A binder for SarZ, a helix-turn-helix transcriptional regulator, faced a mixed chemical problem. The site was a largely helical surface where leucines, isoleucines and aromatic rings lay among asparagines, glutamines and charged side chains. Covering the greasy parts meant also accommodating the polar groups between them, since burying such a group without a hydrogen-bonding partner generally costs energy.

The target sequence: MSSQHPHLTDQLCFAIYNSNRLLNQFYKKSLSPFGLTYTQYLVLLALWEKNGQSLQALGQKLNLASNTLTPLLRRLEDKGLLMRLRPEKDQRQLIVQLTDRGEKLQEEVEKVLNSCLSEVTFFSADKLRDMIKDQQDLAKALKEQN

The starting design, a 63-residue minibinder: SKEMIRLFKEFQLAINETFLVILQAQLEAAEKEYGKGSEEAKALRREIRETKEFIEMLKAVLN

Predicted starting complex, target first:
């Protein structure tokens, strides 16, 4: 069995895998006070932008199938953050509406996210924009190799 | 700040776009080495599907 120096590509793949894992862990920790996964947070972001959407409209906006979106909504409903309502005129339609607590949660979440970011990041906005650009360039380069 | 929160979402998107490319290359290699019906290939297809869904959600909330 030959032990080779890691190829640059292998080191890069490991670094990307690790960065993704650590970033997911950061969001999990940051959202923990609210009992939210990052995916649940993204659903709330869509509802904070436009409340009172049908399940179908919300799924279309988020590009999620109903069987993926429904468990996410159930968990948020169980937390008291939204309700799923059937209009009297069409009992087969589900309207997703934030509760008062769900509406007010946006400010609380944003405060905690800002606090967490300020504690763990040493990056300016300009540096972060550079990192985003470099990452996008890397993705493009890798796509061209496939 | 709201700017920093948005930039971190953009960074998350960029990382996942690159991660998706890596997963697709790993799937191709796994299919060649272990076969398309292998447990290795199935696990990678599931992860690719989940990553694609996450990417589309991030794009939706950033637009």
């Amino acid at each position: 069995m030959s032990s080779q120096h890691p190829h640059l590509t292998d080191q890069l793949c490991f670094a990307i895998y690790n960065s993704n894992r650590l970033l997911n862990q950061f969001y999990k920790k940051s959202l923990s006070p609210f009992g939210l996964t990052y995916t649940q947070y993204l659903v709330l972001l869509a509802l904070w932008e436009k409340n009172g959407q049908s399940l179908q409209a919300l799924g279309q906006k988020l590009n999620l199938a109903s069987n993926t979106l429904t468990p996410l909504l159930r968990r948020l409903e169980d937390k008291g953050l939204l309700m799923r309502l059937r209009p009297e005129k069409d009992q087969r339609q589900l309207i997703v509406q934030l509760t008062d607590r769900g509406e007010k949660l946006q400010e609380e979440v944003e405060k905690v996210l800002n606090s967490c970011l300020s504690e763990v990041t040493f990056f300016s906005a300009d540096k972060l924009r550079d990192m985003i650009k470099d990452q996008q360039d890397l993705a493009k380069a890798l796509k061209e190799q496939n | 700040s709201k700017e920093m929160i948005r930039l971190f979402k953009e960074f998350q998107l960029a990382i996942n776009e690159t991660f998706l490319v890596i997963l697709q290359a790993q799937l191709e290699a796994a299919e060649k080495e272990y076969g398309k019906g292998s447990e290795e290939a199935k696990a990678l297809r599931r992860e690719i599907r989940e990553t694609k869904e996450f990417i589309e959600m991030l794009k939706a909330v950033l637009n």

The binder's first helix supplied most of the starting interface, while its second lay against the target's Y38, L42 and their neighbors. Each mutant was made from the running best and compared with it. All structures were computed, and every verdict on binding was a prediction from a modeled interface rather than a measurement. Substitutions always refer to binder residues.

## Mutant 1: I5Q

I5Q was predicted to be harmless, with no real gain either. The isoleucine had rested against the target's L113, N114 and L117. Glutamine kept L117, gave up L113 and hydrogen-bonded to N114, while the binder's K9 found a hydrogen bond to the target's Y41. The polar gains may have offset the lost nonpolar contact. The starting design remained the running best.

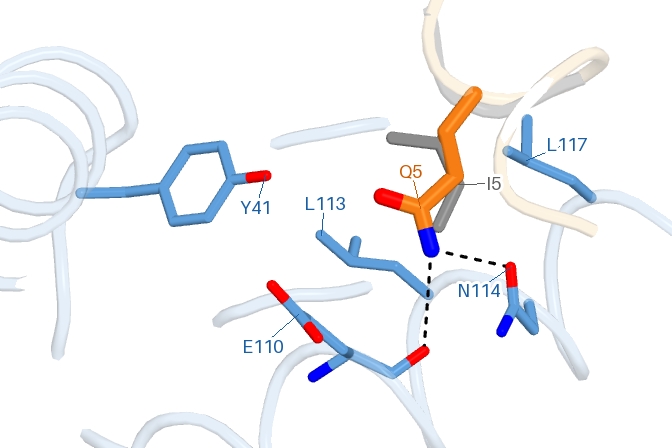
I5Q near the target's L113, N114 and L117, with the old side chain in gray, the new one in orange and target residues in blue. Dashes in these pictures mark polar contacts in a single prediction; the description keeps to bonds found in a majority of the models.

## Mutant 2: I22L

The swap I22L was predicted to be neutral. Leucine met the same target residues as isoleucine, C13 and I16, so this small hydrophobic patch seemed indifferent to where the side chain branched. It was not kept.

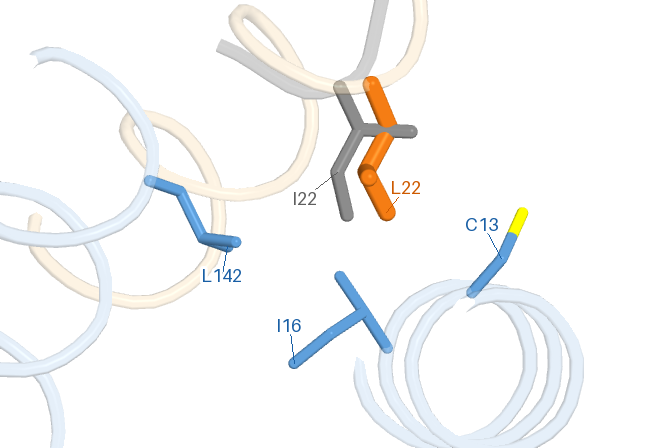
I22L beside the target's C13, I16 and L142.

## Mutant 3: I5L and E56R

Together, I5L and E56R were predicted to make little difference. Leucine retained the isoleucine's partners and also reached the target's E110. On the second helix, arginine touched the target's N63 just as glutamate had, which suggested that this contact depended little on charge. Neither was carried forward.

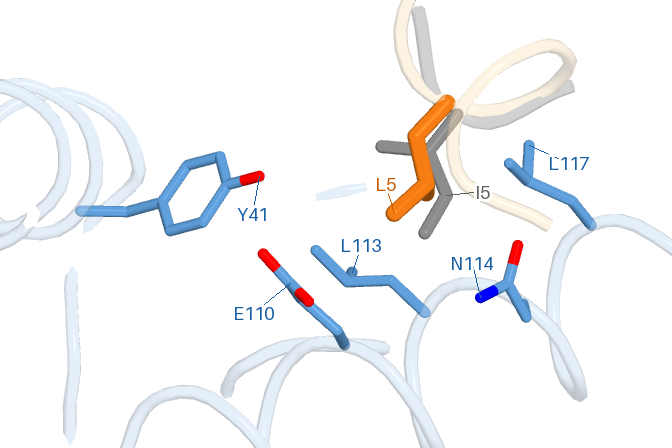
I5L among the target's E110, L113, N114 and L117.

## Mutant 4: L7F and F8L

Pairing L7F with F8L was predicted to be very harmful. The binder's L7 had nestled among the target's A125, L128, R129 and I132, and F8 had contacted Y27, L117 and L128. The mutant could not be placed reliably on the target, leaving no new contacts to interpret. Exchanging the two side chains preserved composition, so their placement presumably mattered, but neither could be blamed alone.

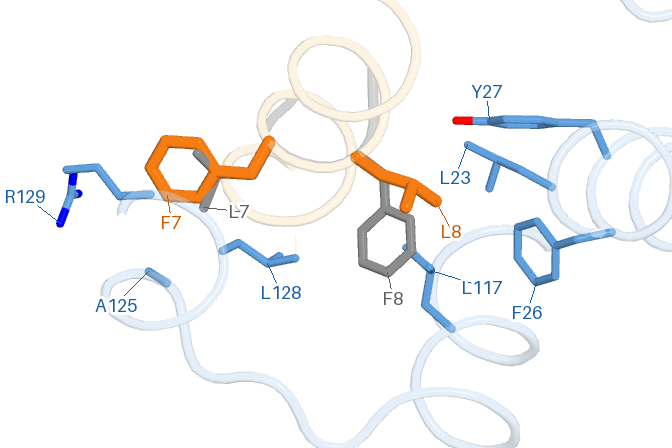
L7F and F8L with target residues including F26, Y27, L117 and L128.

## Mutant 5: I5L and V21F

The combination of I5L and V21F was predicted to be harmless but no improvement. This time leucine held the target's L113 and N114 without L117. Near the far end of the first helix, phenylalanine kept valine's contact with the target's L142 and traded K143 for N146. The larger ring seemed only to redistribute contacts, and the starting design stayed.

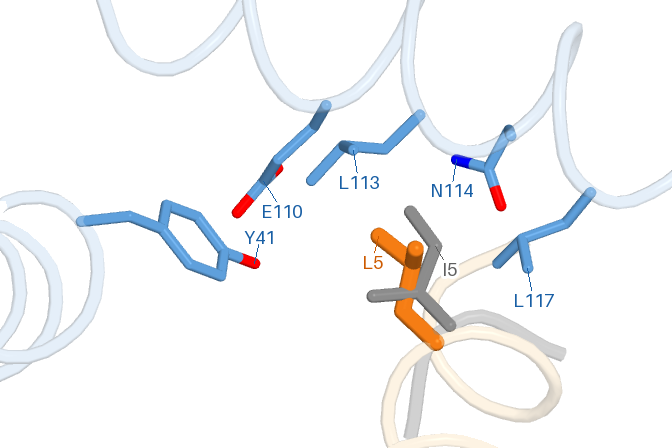
I5L shown against the target's L113, N114 and L117.

## Mutant 6: E53Y

E53Y, on the second helix, was predicted to be neutral. Tyrosine preserved glutamate's contact with the target's L64 and extended to T68. The extra reach brought no evident benefit, perhaps because it lay at the edge of the site, and it was not adopted.

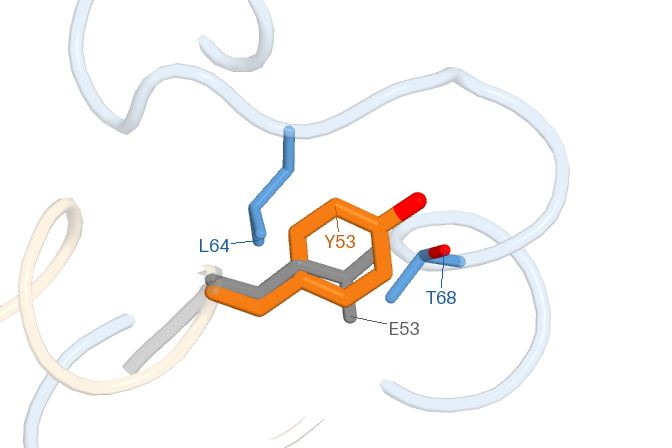
E53Y next to the target's L64 and T68.

## Mutant 7: I5V and L58F

I5V with L58F was predicted to be harmful. The shorter valine lost the target's L113, while phenylalanine met the same Y38 and L42 as leucine had. New hydrogen bonds elsewhere did not rescue the pair. Since glutamine at position 5 had also lost L113 without penalty, crowding at position 58 was a plausible cause, though it was not isolated.

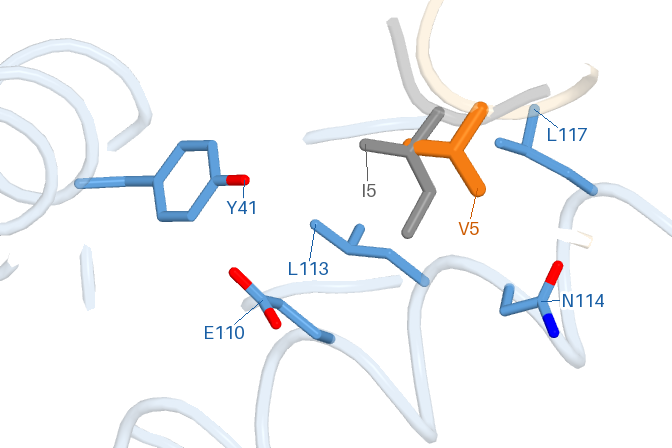
I5V facing the target's L113, N114 and L117.

## Mutant 8: I15V and F19W

Making I15V and F19W together was predicted to be helpful. Isoleucine had touched the target's N20 and Q135, and valine, although smaller, added S19 and L23. One helical turn along, tryptophan kept phenylalanine's contact with the target's Y17 and exchanged N20 for the nonpolar I16. Trimming one side chain while enlarging its neighbor may have seated the helix more snugly, but the credit could not be divided. This mutant became the running best.

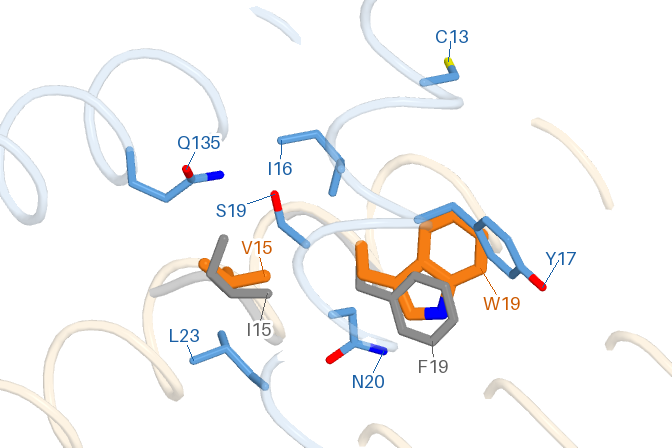
I15V and F19W with the target's I16, Y17, S19, N20, L23 and Q135.

## Mutant 9: V61E

V61E was predicted to be harmful. Valine, near the end of the second helix, had sat against the target's L42 and L45. Glutamate stayed beside both and gained a hydrogen bond to Y38, while the binder's F54 lost touch with L42. Placing a carboxylate against leucines probably cost more in lost hydration than the new bond repaid, so valine stayed.

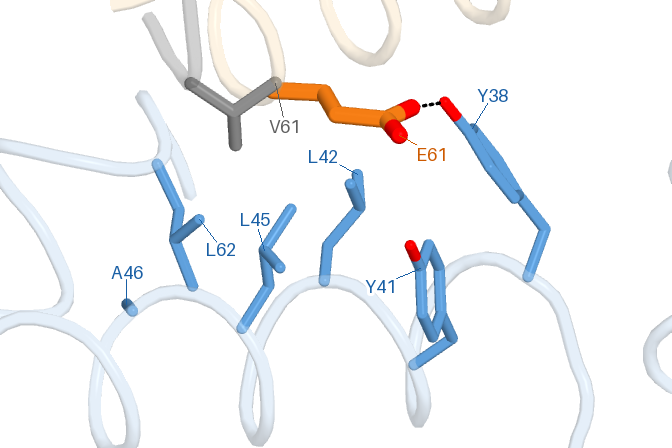
V61E near the target's Y38, L42 and L45.

## Mutant 10: A14L

The single substitution A14L was predicted to be very harmful. Alanine had contacted only the target's Q135, whereas leucine also reached I132 and Q136. However, the binder's T18 lost its hydrogen bond to the backbone of Q135. The extra bulk may have propped the helices apart, a reminder that touching more residues need not mean fitting better.

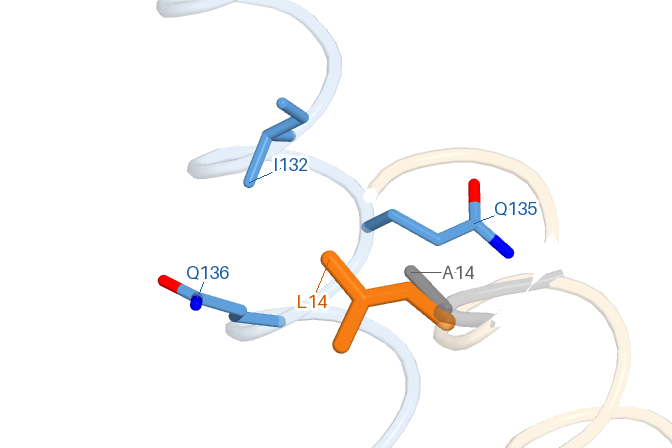
A14L against the target's I132, Q135 and Q136.

## Mutant 11: F8M and A14Y

F8M plus A14Y was predicted to be harmful. In the running best, F8 lay among the target's L23, F26, Y27, L117 and F123. Methionine kept the last two and added L128, but left L23 and the rings of F26 and Y27. Tyrosine reached the target's I132 and Q136, hydrogen-bonding to the latter. Either lost aromatic packing or bulk at position 14 could have been responsible, although the milder loss than with A14L showed that size alone was not the whole explanation.

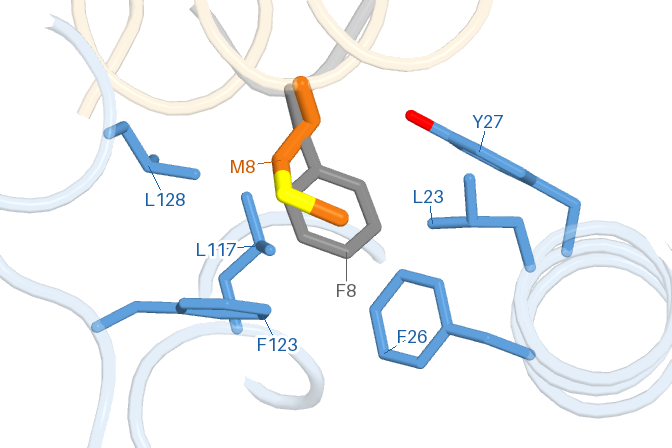
F8M surrounded by the target's L23, F26, Y27, L117, F123 and L128.

## Mutant 12: Q12H

Q12H was predicted to be helpful. Glutamine had lain against the target's L23, Y27 and Y38, with a hydrogen bond to Y38. Histidine preserved all of this and added a hydrogen bond to N24, though the binder's L58 slipped away from Y38. A flat ring able to both donate and accept hydrogen bonds seemed well suited to this part-aromatic, part-polar pocket. Q12H joined I15V and F19W in the running best.

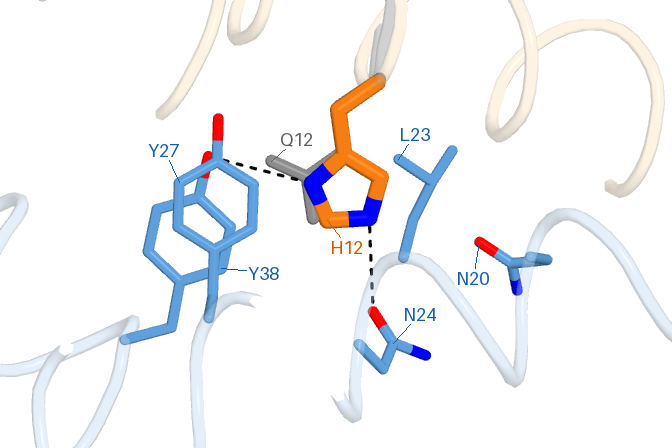
Q12H among the target's N20, L23, N24, Y27 and Y38.

## Mutant 13: E3V and L7F

Combining E3V with L7F was predicted to be harmful. Valine abolished the glutamate's salt bridge to the target's R129 and found no lasting partner. Phenylalanine contacted the same A125, L128, R129 and I132 as leucine. The lost charge pair was the obvious suspect, but L7F had now appeared in two unfavorable mutants and could not be cleared.

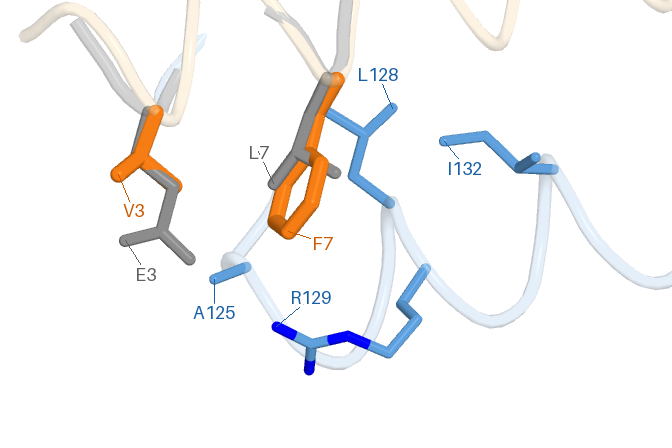
E3V and L7F by the target's A125, L128, R129 and I132.

## Mutant 14: E28R

The charge reversal E28R was predicted to be harmless, without any advantage. Glutamate had only grazed N146, the last residue of the target chain, and arginine hydrogen-bonded to it. A bond to a probably mobile, water-exposed chain end may have been worth little. The running best was unchanged.

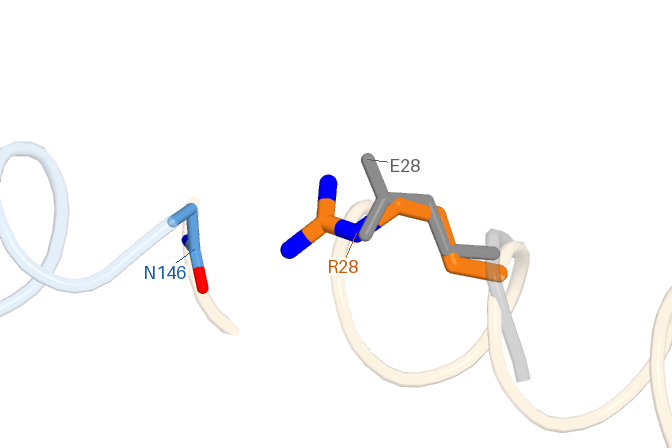
E28R beside the target's N146.

## Mutant 15: K9L

K9L was predicted to be helpful. Lysine had hydrogen-bonded to the target's Y41 and touched L45, whereas leucine settled against the rings of Y27, Y38 and Y41. Nearby, the binder's H12 left Y27 and switched a hydrogen bond from the target's N24 to N20. Covering tyrosine rings with an uncharged, nonpolar side chain probably outweighed the lysine's lost bond. K9L was carried into the running best.

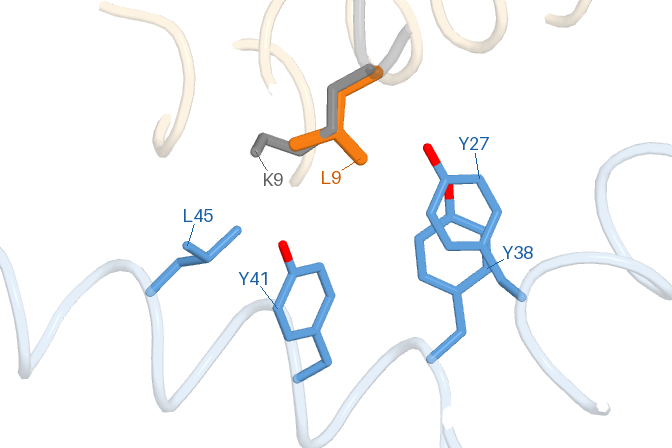
K9L with the target's Y27, Y38, Y41 and L45.

## Mutant 16: Q26T

Q26T was predicted to be neutral. Neither glutamine nor threonine made persistent contact with the target, so this first-helix position appeared to lie outside the interface. Glutamine was retained.

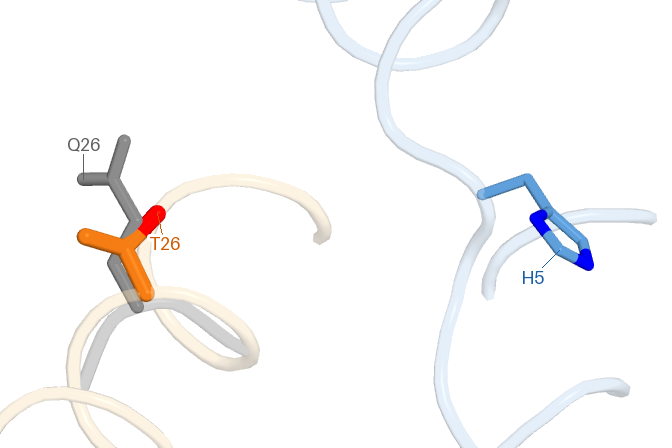
Q26T with the target's H5.

## Mutant 17: E10Y

For E10Y, the prediction was essentially no change. Glutamate had leaned on the target's I132, and tyrosine merely brushed it. The ring apparently found no surface to cover, and the substitution was not kept.

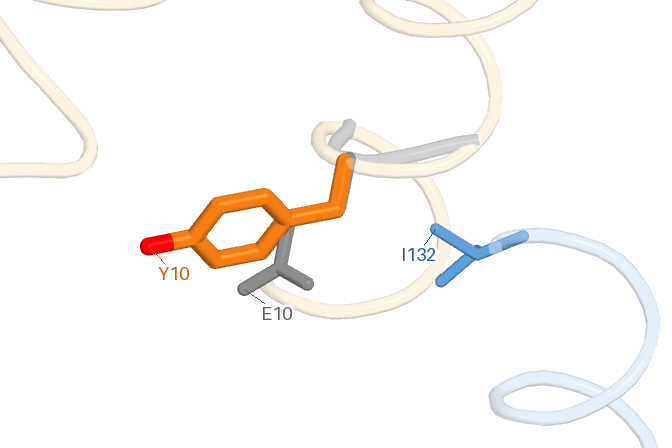
E10Y near the target's I132.

## Mutant 18: F54Y

Adding a hydroxyl through F54Y was predicted to be harmful. Phenylalanine had contacted the target's Y38 and L42, but tyrosine kept only Y38. The binder's H12 also moved its hydrogen bond from N20 back to N24. The hydroxyl gained no evident partner and may have pushed the ring off the leucine, so phenylalanine stayed.

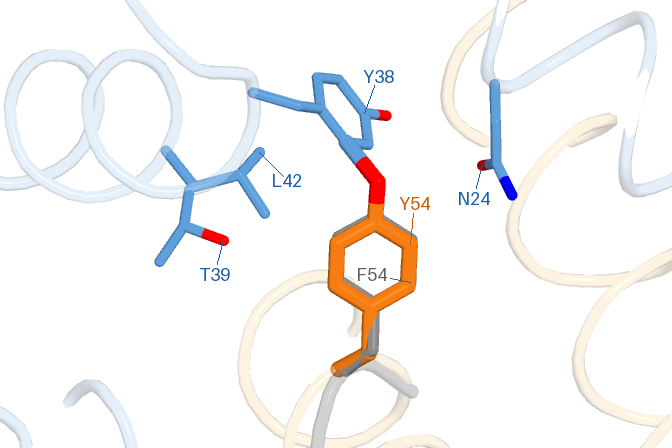
F54Y alongside the target's N24, Y38, T39 and L42.

## Mutant 19: Q26D and L58Y

Q26D together with L58Y was predicted to be very harmful. Position 26 remained clear of the target. Tyrosine kept leucine's contact with the target's L42 and hydrogen-bonded to Y38, but the binder's H12 lost its bonds to N20 and Y38, regaining N24, and F54 lost L42. As with L58F, a ring here may have crowded its neighbors. An effect of aspartate, a poor helix former, could not be excluded.

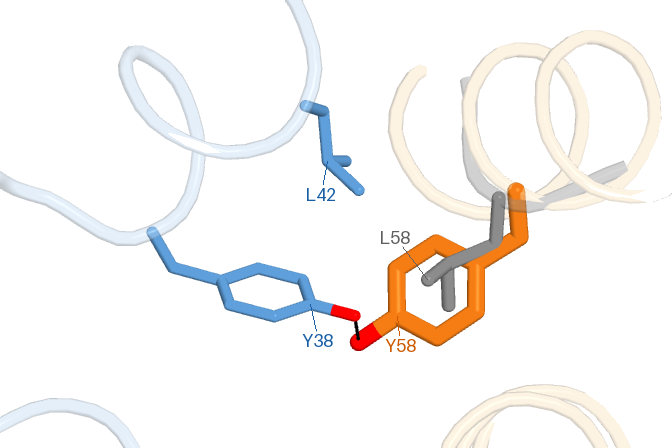
L58Y against the target's Y38 and L42.

## The final design

The overall best was mutant 15, which carried K9L, Q12H, I15V and F19W. It was predicted to be far better than the starting design, and its interface was modeled with confidence.

Its sequence: SKEMIRLFLEFHLAVNETWLVILQAQLEAAEKEYGKGSEEAKALRREIRETKEFIEMLKAVLN

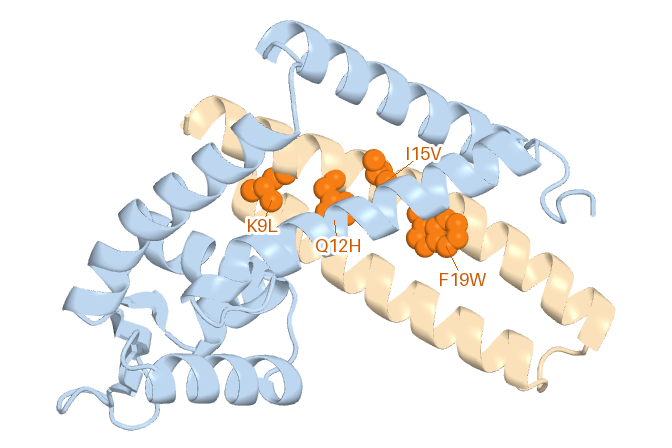
The whole final complex, with the target in pale blue, the binder in pale orange and the side chains that differ from the start as orange spheres.

## What this target wanted

The predictions favored a closely fitted, mostly nonpolar first helix with a few well-placed polar groups. All the gains came from its middle: leucine at position 9 against the target's tyrosines, histidine at 12 hydrogen-bonding to the target's N20 and Y38, and valine at 15 paired with tryptophan at 19 along the target's I16 to L23.

Around these, the favored design kept the binder's L7, F8 and F11 in hydrophobic surroundings, E3 opposite the target's R129, and a small A14 near T18, which hydrogen-bonded to the target's Q135. The evidence for E3, L7 and F8 came only from paired substitutions, and F11 and T18 were never varied. On the second helix, the predictions favored the nonpolar F54, L58 and V61 over the target's L42, accompanied by the untested M57.

The changes to avoid were bulk at binder position 14, a hydroxyl at 54, a negative charge at 61 and, less certainly, an aromatic ring at 7 or 58 or the loss of one at 8. Positions 5, 10, 21, 22, 26, 28, 53 and 56 each tolerated some change without reward. Overall, the predictions favored side chains that matched the local shape and polarity, and an added hydrogen bond or contact did not make up for disturbing the neighbors.